# Reading an antibody interface on a DUF3906 protein

The target is a DUF3906 family protein from Bacillales, possibly a single domain of it, and the binder is an antibody Fv. All structures and effects on binding described here are computed, not measured.

Target sequence: MSKQEELFLYRVQVKEETKGTMYIVVLAPSDEKAFAFAEQELERHMIVTPKVKEWLLLEKRRVHSGSGYVIDPTETE

Starting design: VH: EVQLQQSGAEVVRSGASVKLSCTASGFSIKRATMHWVKQRPEKGLEWIGWIFKDDDKDYVPKFQGKATMTADTSSNTAYLQLSSLTSEDTAVYYCNAIFYVGRRLMDYWGQGTLVTVSA VL: DIVMTQSQKFMSTSVGDRVSITCKASQNIDGFVAWYQQKPGQSPKLMIYSNSKRYTGVPDRFTGSGSGTDFTLTISNMQSEDLADYFCQQSYTDQLTFGAGTKLELK

Co-folded model of the target and the binder:
Amino acid sequence: MSKQEELFLYRVQVKEETKGTMYIVVLAPSDEKAFAFAEQELERHMIVTPKVKEWLLLEKRRVHSGSGYVIDPTETE
Amino acid sequence: EVQLQQSGAEVVRSGASVKLSCTASGFSIKRATMHWVKQRPEKGLEWIGWIFKDDDKDYVPKFQGKATMTADTSSNTAYLQLSSLTSEDTAVYYCNAIFYVGRRLMDYWGQGTLVTVSA
Amino acid sequence: DIVMTQSQKFMSTSVGDRVSITCKASQNIDGFVAWYQQKPGQSPKLMIYSNSKRYTGVPDRFTGSGSGTDFTLTISNMQSEDLADYFCQQSYTDQLTFGAGTKLELK
């Protein structure tokens, strides 16, 4: 078995002290990597070091052809 | 005040099935990855699989067909069903919830459920 | 399948000693290793995650280190309450695996 890098499509919610609520989407092989990657993406996004109050896992989906989700700004999750 | 409360010990016949429960308080399981872990006497910890909500899950290959994980977010309870029981299934079974808060991992375990498979 | 190997099943130690428990992964896991403590009749307790981060409430005497495939849990100034089984675990993939464990015993 050579398959070692099964990926999951993660959507996480972050509550940051100054920016408020943001949503981060990453591809990762595990939860720990997903949150590490999400934190890195947040750090790249912000000019100052982020001060995170809360992370929430919203979506975790196995990646295959056709994987995805709808982000509808008129709906609240 | 986070707690994972597991169902009580089971003594079951070889060939039967058993369904174990793990009820969370202090957090919602719809926001956590729930894991199941097997531990036999004098053996190490064996990871069975994870479930996120009732429809996203994965199993270690050796537990495919043996274990079935489900979750009921309305009762905040995760379940592990074990089928076609043999003496190899005699073990303590743990549920484990993993959260991430910022860079911090939150890791909570149930008290374990002993399953004893009799001939 | 990522195999986590703890080569020592038992280690004899004394209170006040510095103890090092090793774990070898079958491939590079980029520091995604955790260490669990388990005492008889109890659930596992997370001590170290992400190679070197102490879990909430874990004393400073517990230190995780290593890189690549080789990882170490070090207990400085060992205390009697530290006598337990210790397991390493990888979280590099969603298919988590544990080492077989190392039991600390008094000399």

Heavy- and light-chain residues carry the prefixes H: and L:, and residues without a prefix belong to the target. Numbering runs sequentially along each chain.

In the starting design, CDR-H2 lies against the target's strands, with H:W50 and H:F52 covering F8 and the stretch from L57 to K60. CDR-H3 reaches F35, E39, E43 and W55. The light chain meets P29, S30 and the helical residues E32 and K33.

Each trial makes one change to the reference, meaning the best design up to that point.

## The heavy-chain loops

Trial 1. Is H:D56L worth synthesizing if the goal is tighter binding?

Result: Yes, it is predicted to bind more tightly and becomes the reference. The aspartate in CDR-H2 only grazes K60, whereas leucine packs against F8, K60 and R62. H:T33 also gains a hydrogen bond to K60. Lysine and arginine have long hydrocarbon stems, which probably join F8 in making this spot hospitable to a nonpolar side chain.

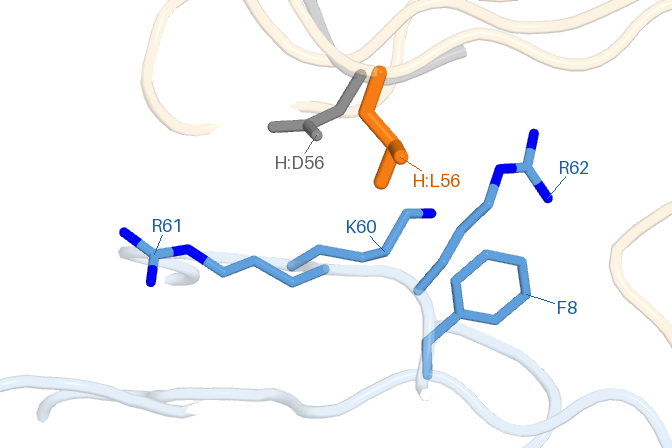
H:D56L beside F8, K60, R61 and R62, with the old side chain gray, the new one orange and target residues blue. Only one of the repeated predictions is pictured each time, with dashes for its possible hydrogen bonds; the text follows the consensus of the predictions, so the two can differ.

Trial 2. Should H:R31I be a priority when choosing binders to make?

Result: No, predicted binding falls, so arginine stays. In CDR-H1, it packs on L58 and E77 and forms a salt bridge with E77. Isoleucine trades these for packing on the target's L56, while H:L56 picks up R61. The new contacts apparently cannot replace arginine's reach and charge.

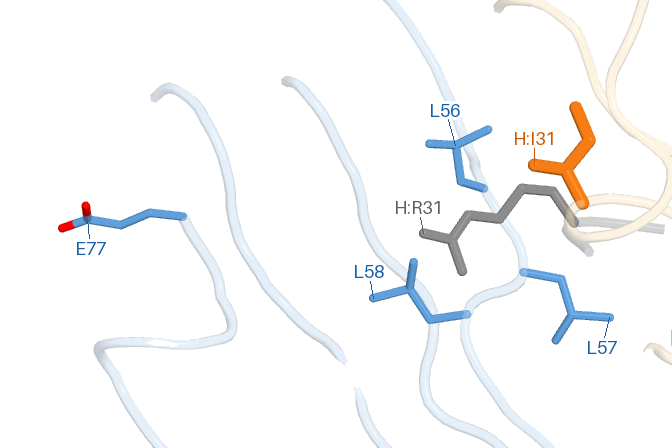
H:R31I with target residues L56, L57, L58 and E77.

Trial 3. With H:R103P swapped in, does the binder hold the target any differently?

Result: Yes, it is modelled to hold on better, and the change is kept. This CDR-H3 arginine gives up a salt bridge with E39, and proline packs on the target's K53 instead. H:R31 also shifts its packing from E77 to L56. Proline restricts the backbone and may steady the loop enough to outweigh the lost charge pair.

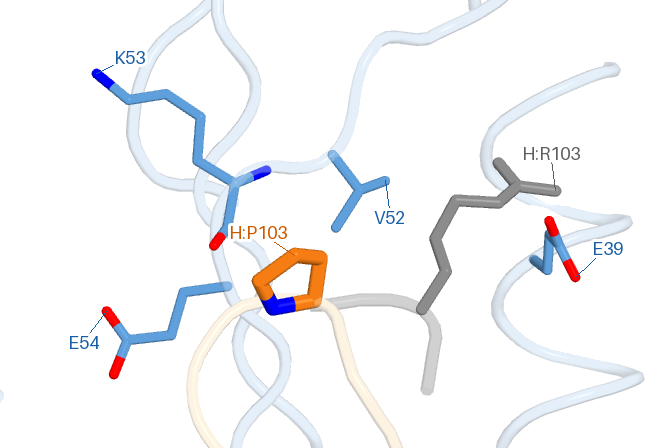
H:R103P with target residues E39, V52, K53 and E54.

Trial 4. Would you expect H:K53H to destabilise the complex?

Result: Yes, the complex is predicted to be less stable, and lysine remains. In the reference, this CDR-H2 lysine forms a salt bridge with E59, which histidine hardly reaches. Being shorter and mostly uncharged at neutral pH, histidine is probably a poor partner for that glutamate.

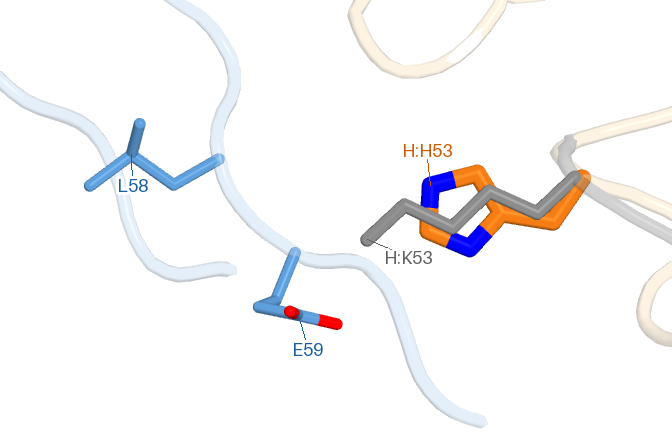
H:K53H with target residues L58 and E59.

## The light-chain loops and CDR-H3

Trial 5. If L:T93A were built, would it beat the reference at binding?

Result: Probably not; the two are predicted to be even, so the reference stands. Threonine and alanine alike only brush P29 and S30, suggesting that this CDR-L3 side chain contributes little.

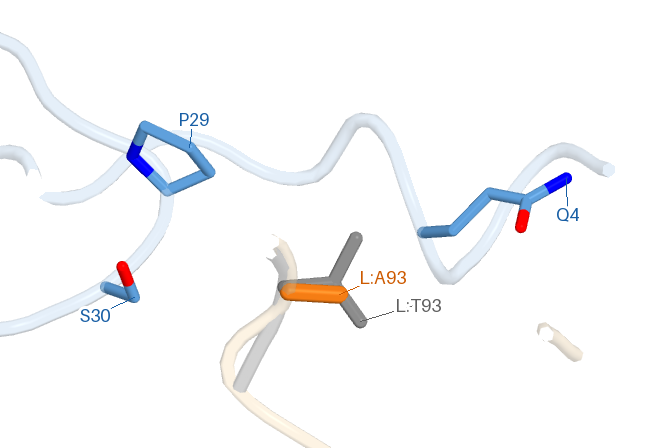
L:T93A with target residues Q4, P29 and S30.

Trial 6. What is the expected affinity change for L:F32Y?

Result: None to speak of is predicted, and phenylalanine stays. Either ring at this CDR-L1 position rests on E32 and K33. The added hydroxyl finds no hydrogen-bond partner on the target.

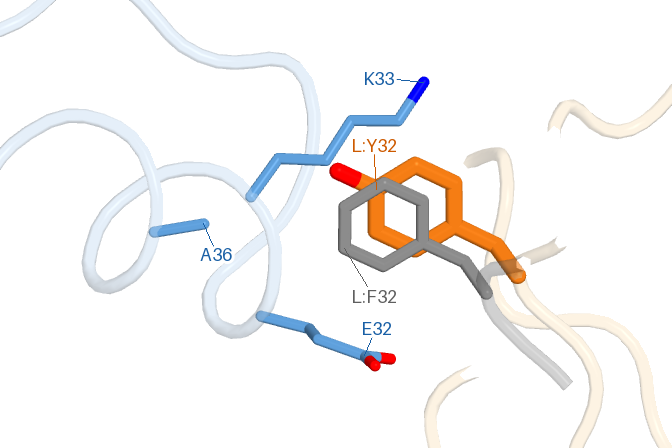
L:F32Y with target residues E32, K33 and A36.

Trial 7. Is L:Y92M worth making in pursuit of tighter binding?

Result: Probably not; computed binding looks unchanged, and the change is dropped. The CDR-L3 tyrosine packs on K33. With methionine that packing goes, but the backbone hydrogen-bonds to S30, and L:D30 forms a salt bridge with K33. The gains and the loss may simply cancel.

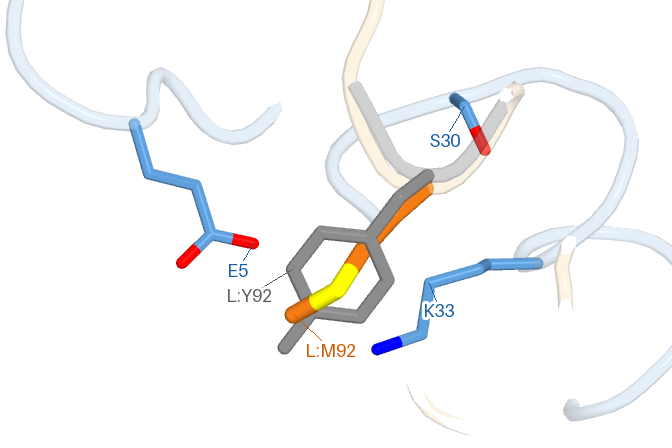
L:Y92M with target residues E5, S30 and K33.

Trial 8. Does H:G102W deserve priority among the binders to make?

Result: No, binding is predicted to weaken, so glycine stays. This CDR-H3 glycine makes a backbone-to-backbone hydrogen bond with W55. Tryptophan packs on V52 and K53 and hydrogen-bonds to the V52 backbone, but the W55 bond disappears, as does the packing of H:P103 on K53. The bulky ring probably displaces the loop from the strand.

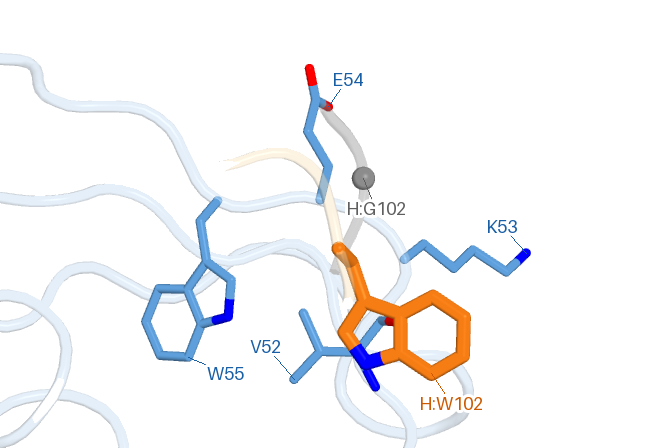
H:G102W with target residues V52, K53, E54 and W55, the old binder laid onto the new pose.

Trial 9. Does swapping in L:F32W alter the binder's hold on the target?

Result: Not really; the modelled hold is about the same, and the reference is unchanged. Tryptophan keeps the packing on E32 and K33 and extends to A36. L:Y92 gains a backbone hydrogen bond to K33, while L:S50 loses its own to E32. There seems to be room for a larger ring, but no net reward.

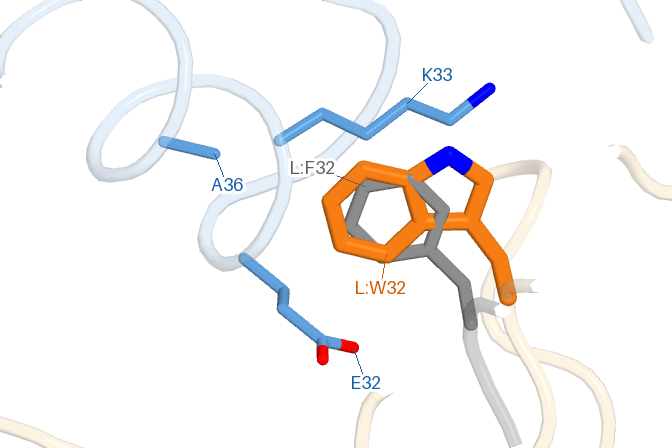
L:F32W with target residues E32, K33 and A36.

Trial 10. Would you expect L:D94Y to make the complex less stable?

Result: Yes, it is predicted to destabilise the complex, and aspartate is retained. The CDR-L3 aspartate sits near the like-charged E6. Tyrosine removes that pairing, packs on E6 and hydrogen-bonds to it, while keeping the F8 packing and the backbone bond to P29. These contacts look favorable and do not explain the decline.

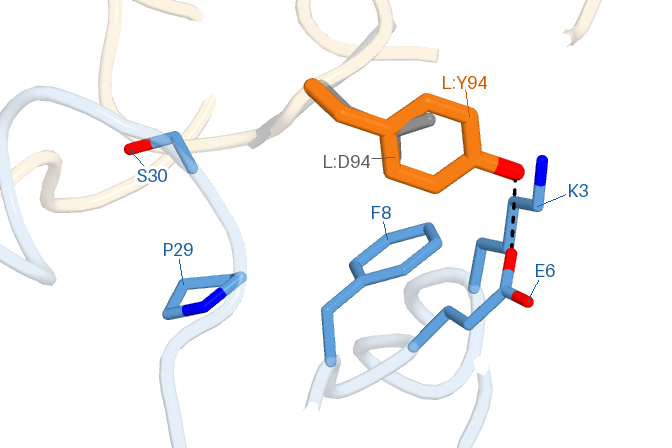
L:D94Y with target residues K3, E6, F8, P29 and S30.

## Around E32 and W55

Trial 11. Once built, would L:Y49H outdo the reference at binding?

Result: Probably not; the prediction puts them level, and tyrosine stays. This framework residue only skims E32, and histidine makes no lasting contact with the target, so there appears to be little to lose.

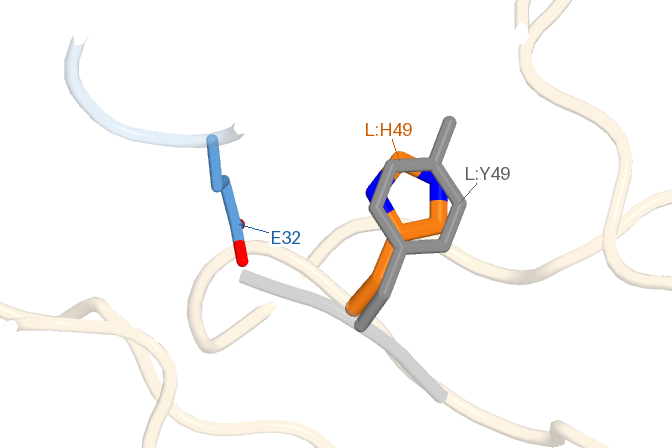
L:Y49H with target residue E32.

Trial 12. How is affinity expected to change with H:Y100S?

Result: A decrease is predicted, and the change is set aside. Serine still touches F35 and W55, as tyrosine does, but offers much less surface. Further along CDR-H3, H:G102 loses its bond to W55 and H:P103 its packing on K53. The ring may therefore help position the whole loop.

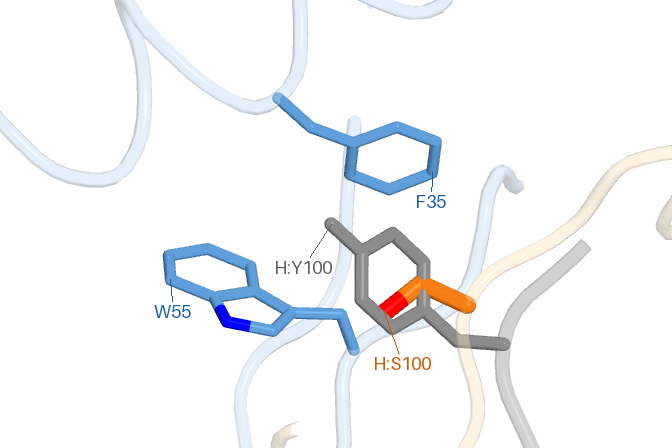
H:Y100S with target residues F35 and W55.

Trial 13. For tighter binding, is L:S91R worth synthesizing?

Result: Yes, predicted binding improves, and this becomes the reference. The CDR-L3 serine hydrogen-bonds to E32 and, through its backbone, to S30. Arginine preserves the S30 bond while packing on E32 and forming a salt bridge with it. A long, positive side chain likely complements this glutamate better than a small hydroxyl does.

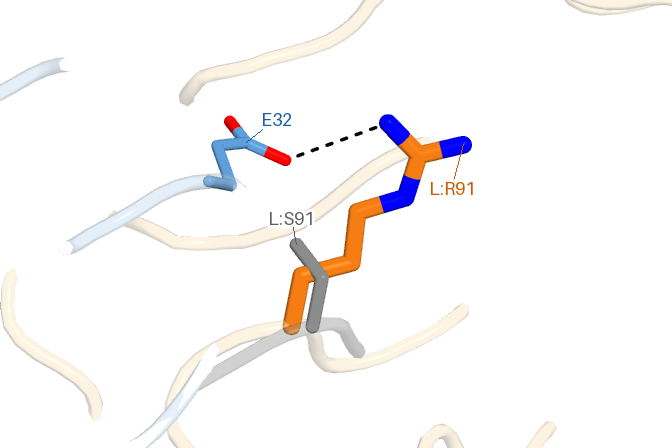
L:S91R with target residue E32.

Trial 14. With L:R91 in place, should L:F32Y be prioritized?

Result: There is no particular reason to; predicted binding is unchanged, so phenylalanine remains. It now touches A36 as well as E32 and K33, while tyrosine contacts only the latter two. As in trial 6, the hydroxyl seems to add nothing.

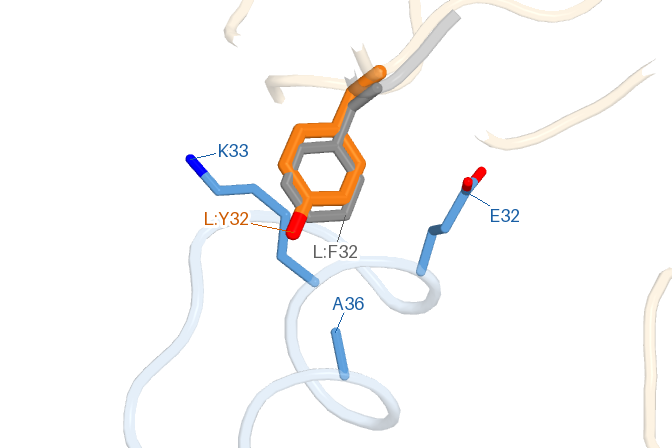
L:F32Y with target residues E32, K33 and A36.

Trial 15. If H:G102Q is swapped in, does the binder grip the target differently?

Result: Yes, its modelled grip weakens, and glycine is kept. Glutamine packs on W55 but loses the backbone bond to it, and H:P103 again loses its packing on K53. Two quite different side chains cause the same losses, suggesting that the loop needs glycine's small size or backbone freedom.

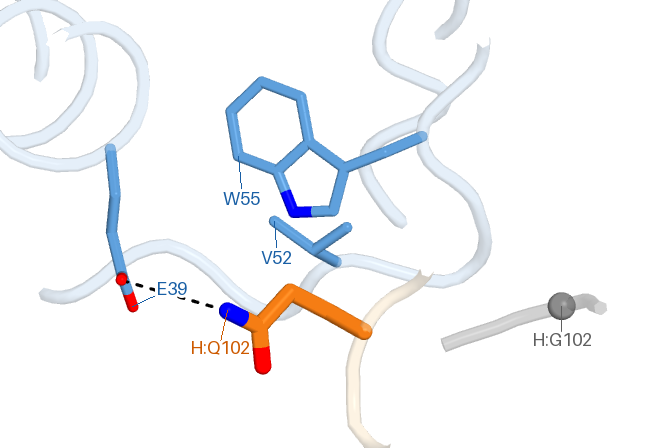
H:G102Q with target residues E39, V52 and W55, the old binder laid onto the new pose.

## The interface as a whole

The best design carries H:D56L, H:R103P and L:S91R. It is predicted to bind far better than the starting design, and its interface is modelled with confidence.

Final design: VH: EVQLQQSGAEVVRSGASVKLSCTASGFSIKRATMHWVKQRPEKGLEWIGWIFKDDLKDYVPKFQGKATMTADTSSNTAYLQLSSLTSEDTAVYYCNAIFYVGPRLMDYWGQGTLVTVSA VL: DIVMTQSQKFMSTSVGDRVSITCKASQNIDGFVAWYQQKPGQSPKLMIYSNSKRYTGVPDRFTGSGSGTDFTLTISNMQSEDLADYFCQQRYTDQLTFGAGTKLELK

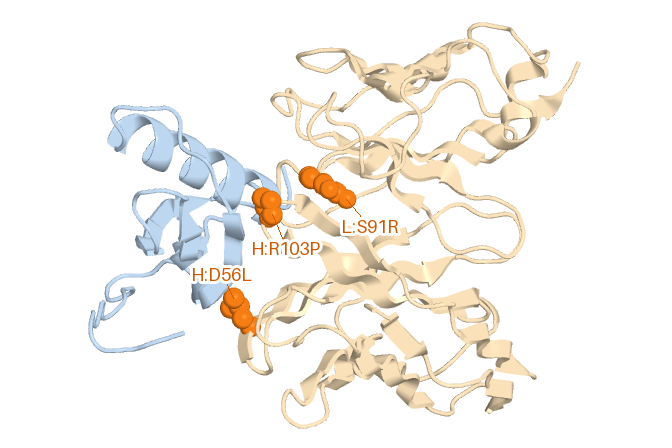
The final complex, with the target pale blue, the binder pale orange and side chains that differ from the start as orange spheres.

Along the target's strands, the predictions favor nonpolar packing around K60, with leucine at H:56 beside the rings of H:W50 and H:F52, which are never varied here. In CDR-H3 they favor a large ring at H:100 against F35 and W55, glycine at H:102 for the backbone bond to W55, and proline at H:103 against K53.

Long, positive side chains are preferred at H:31 facing E77, at H:53 near L58 and E59, and at L:91 facing E32. Charge pairing is no universal rule, however: the E39 salt bridge is dispensable, and aspartate outperforms tyrosine at L:94 despite the nearby E6. All the aromatics tried at L:32 fare alike, and L:49, L:92 and L:93 tolerate their substitutions without gain.

The predictions argue against removing the charge at H:31 or H:53, shrinking H:100, or adding bulk at H:102, where new side-chain contacts come at the expense of the backbone bond to W55.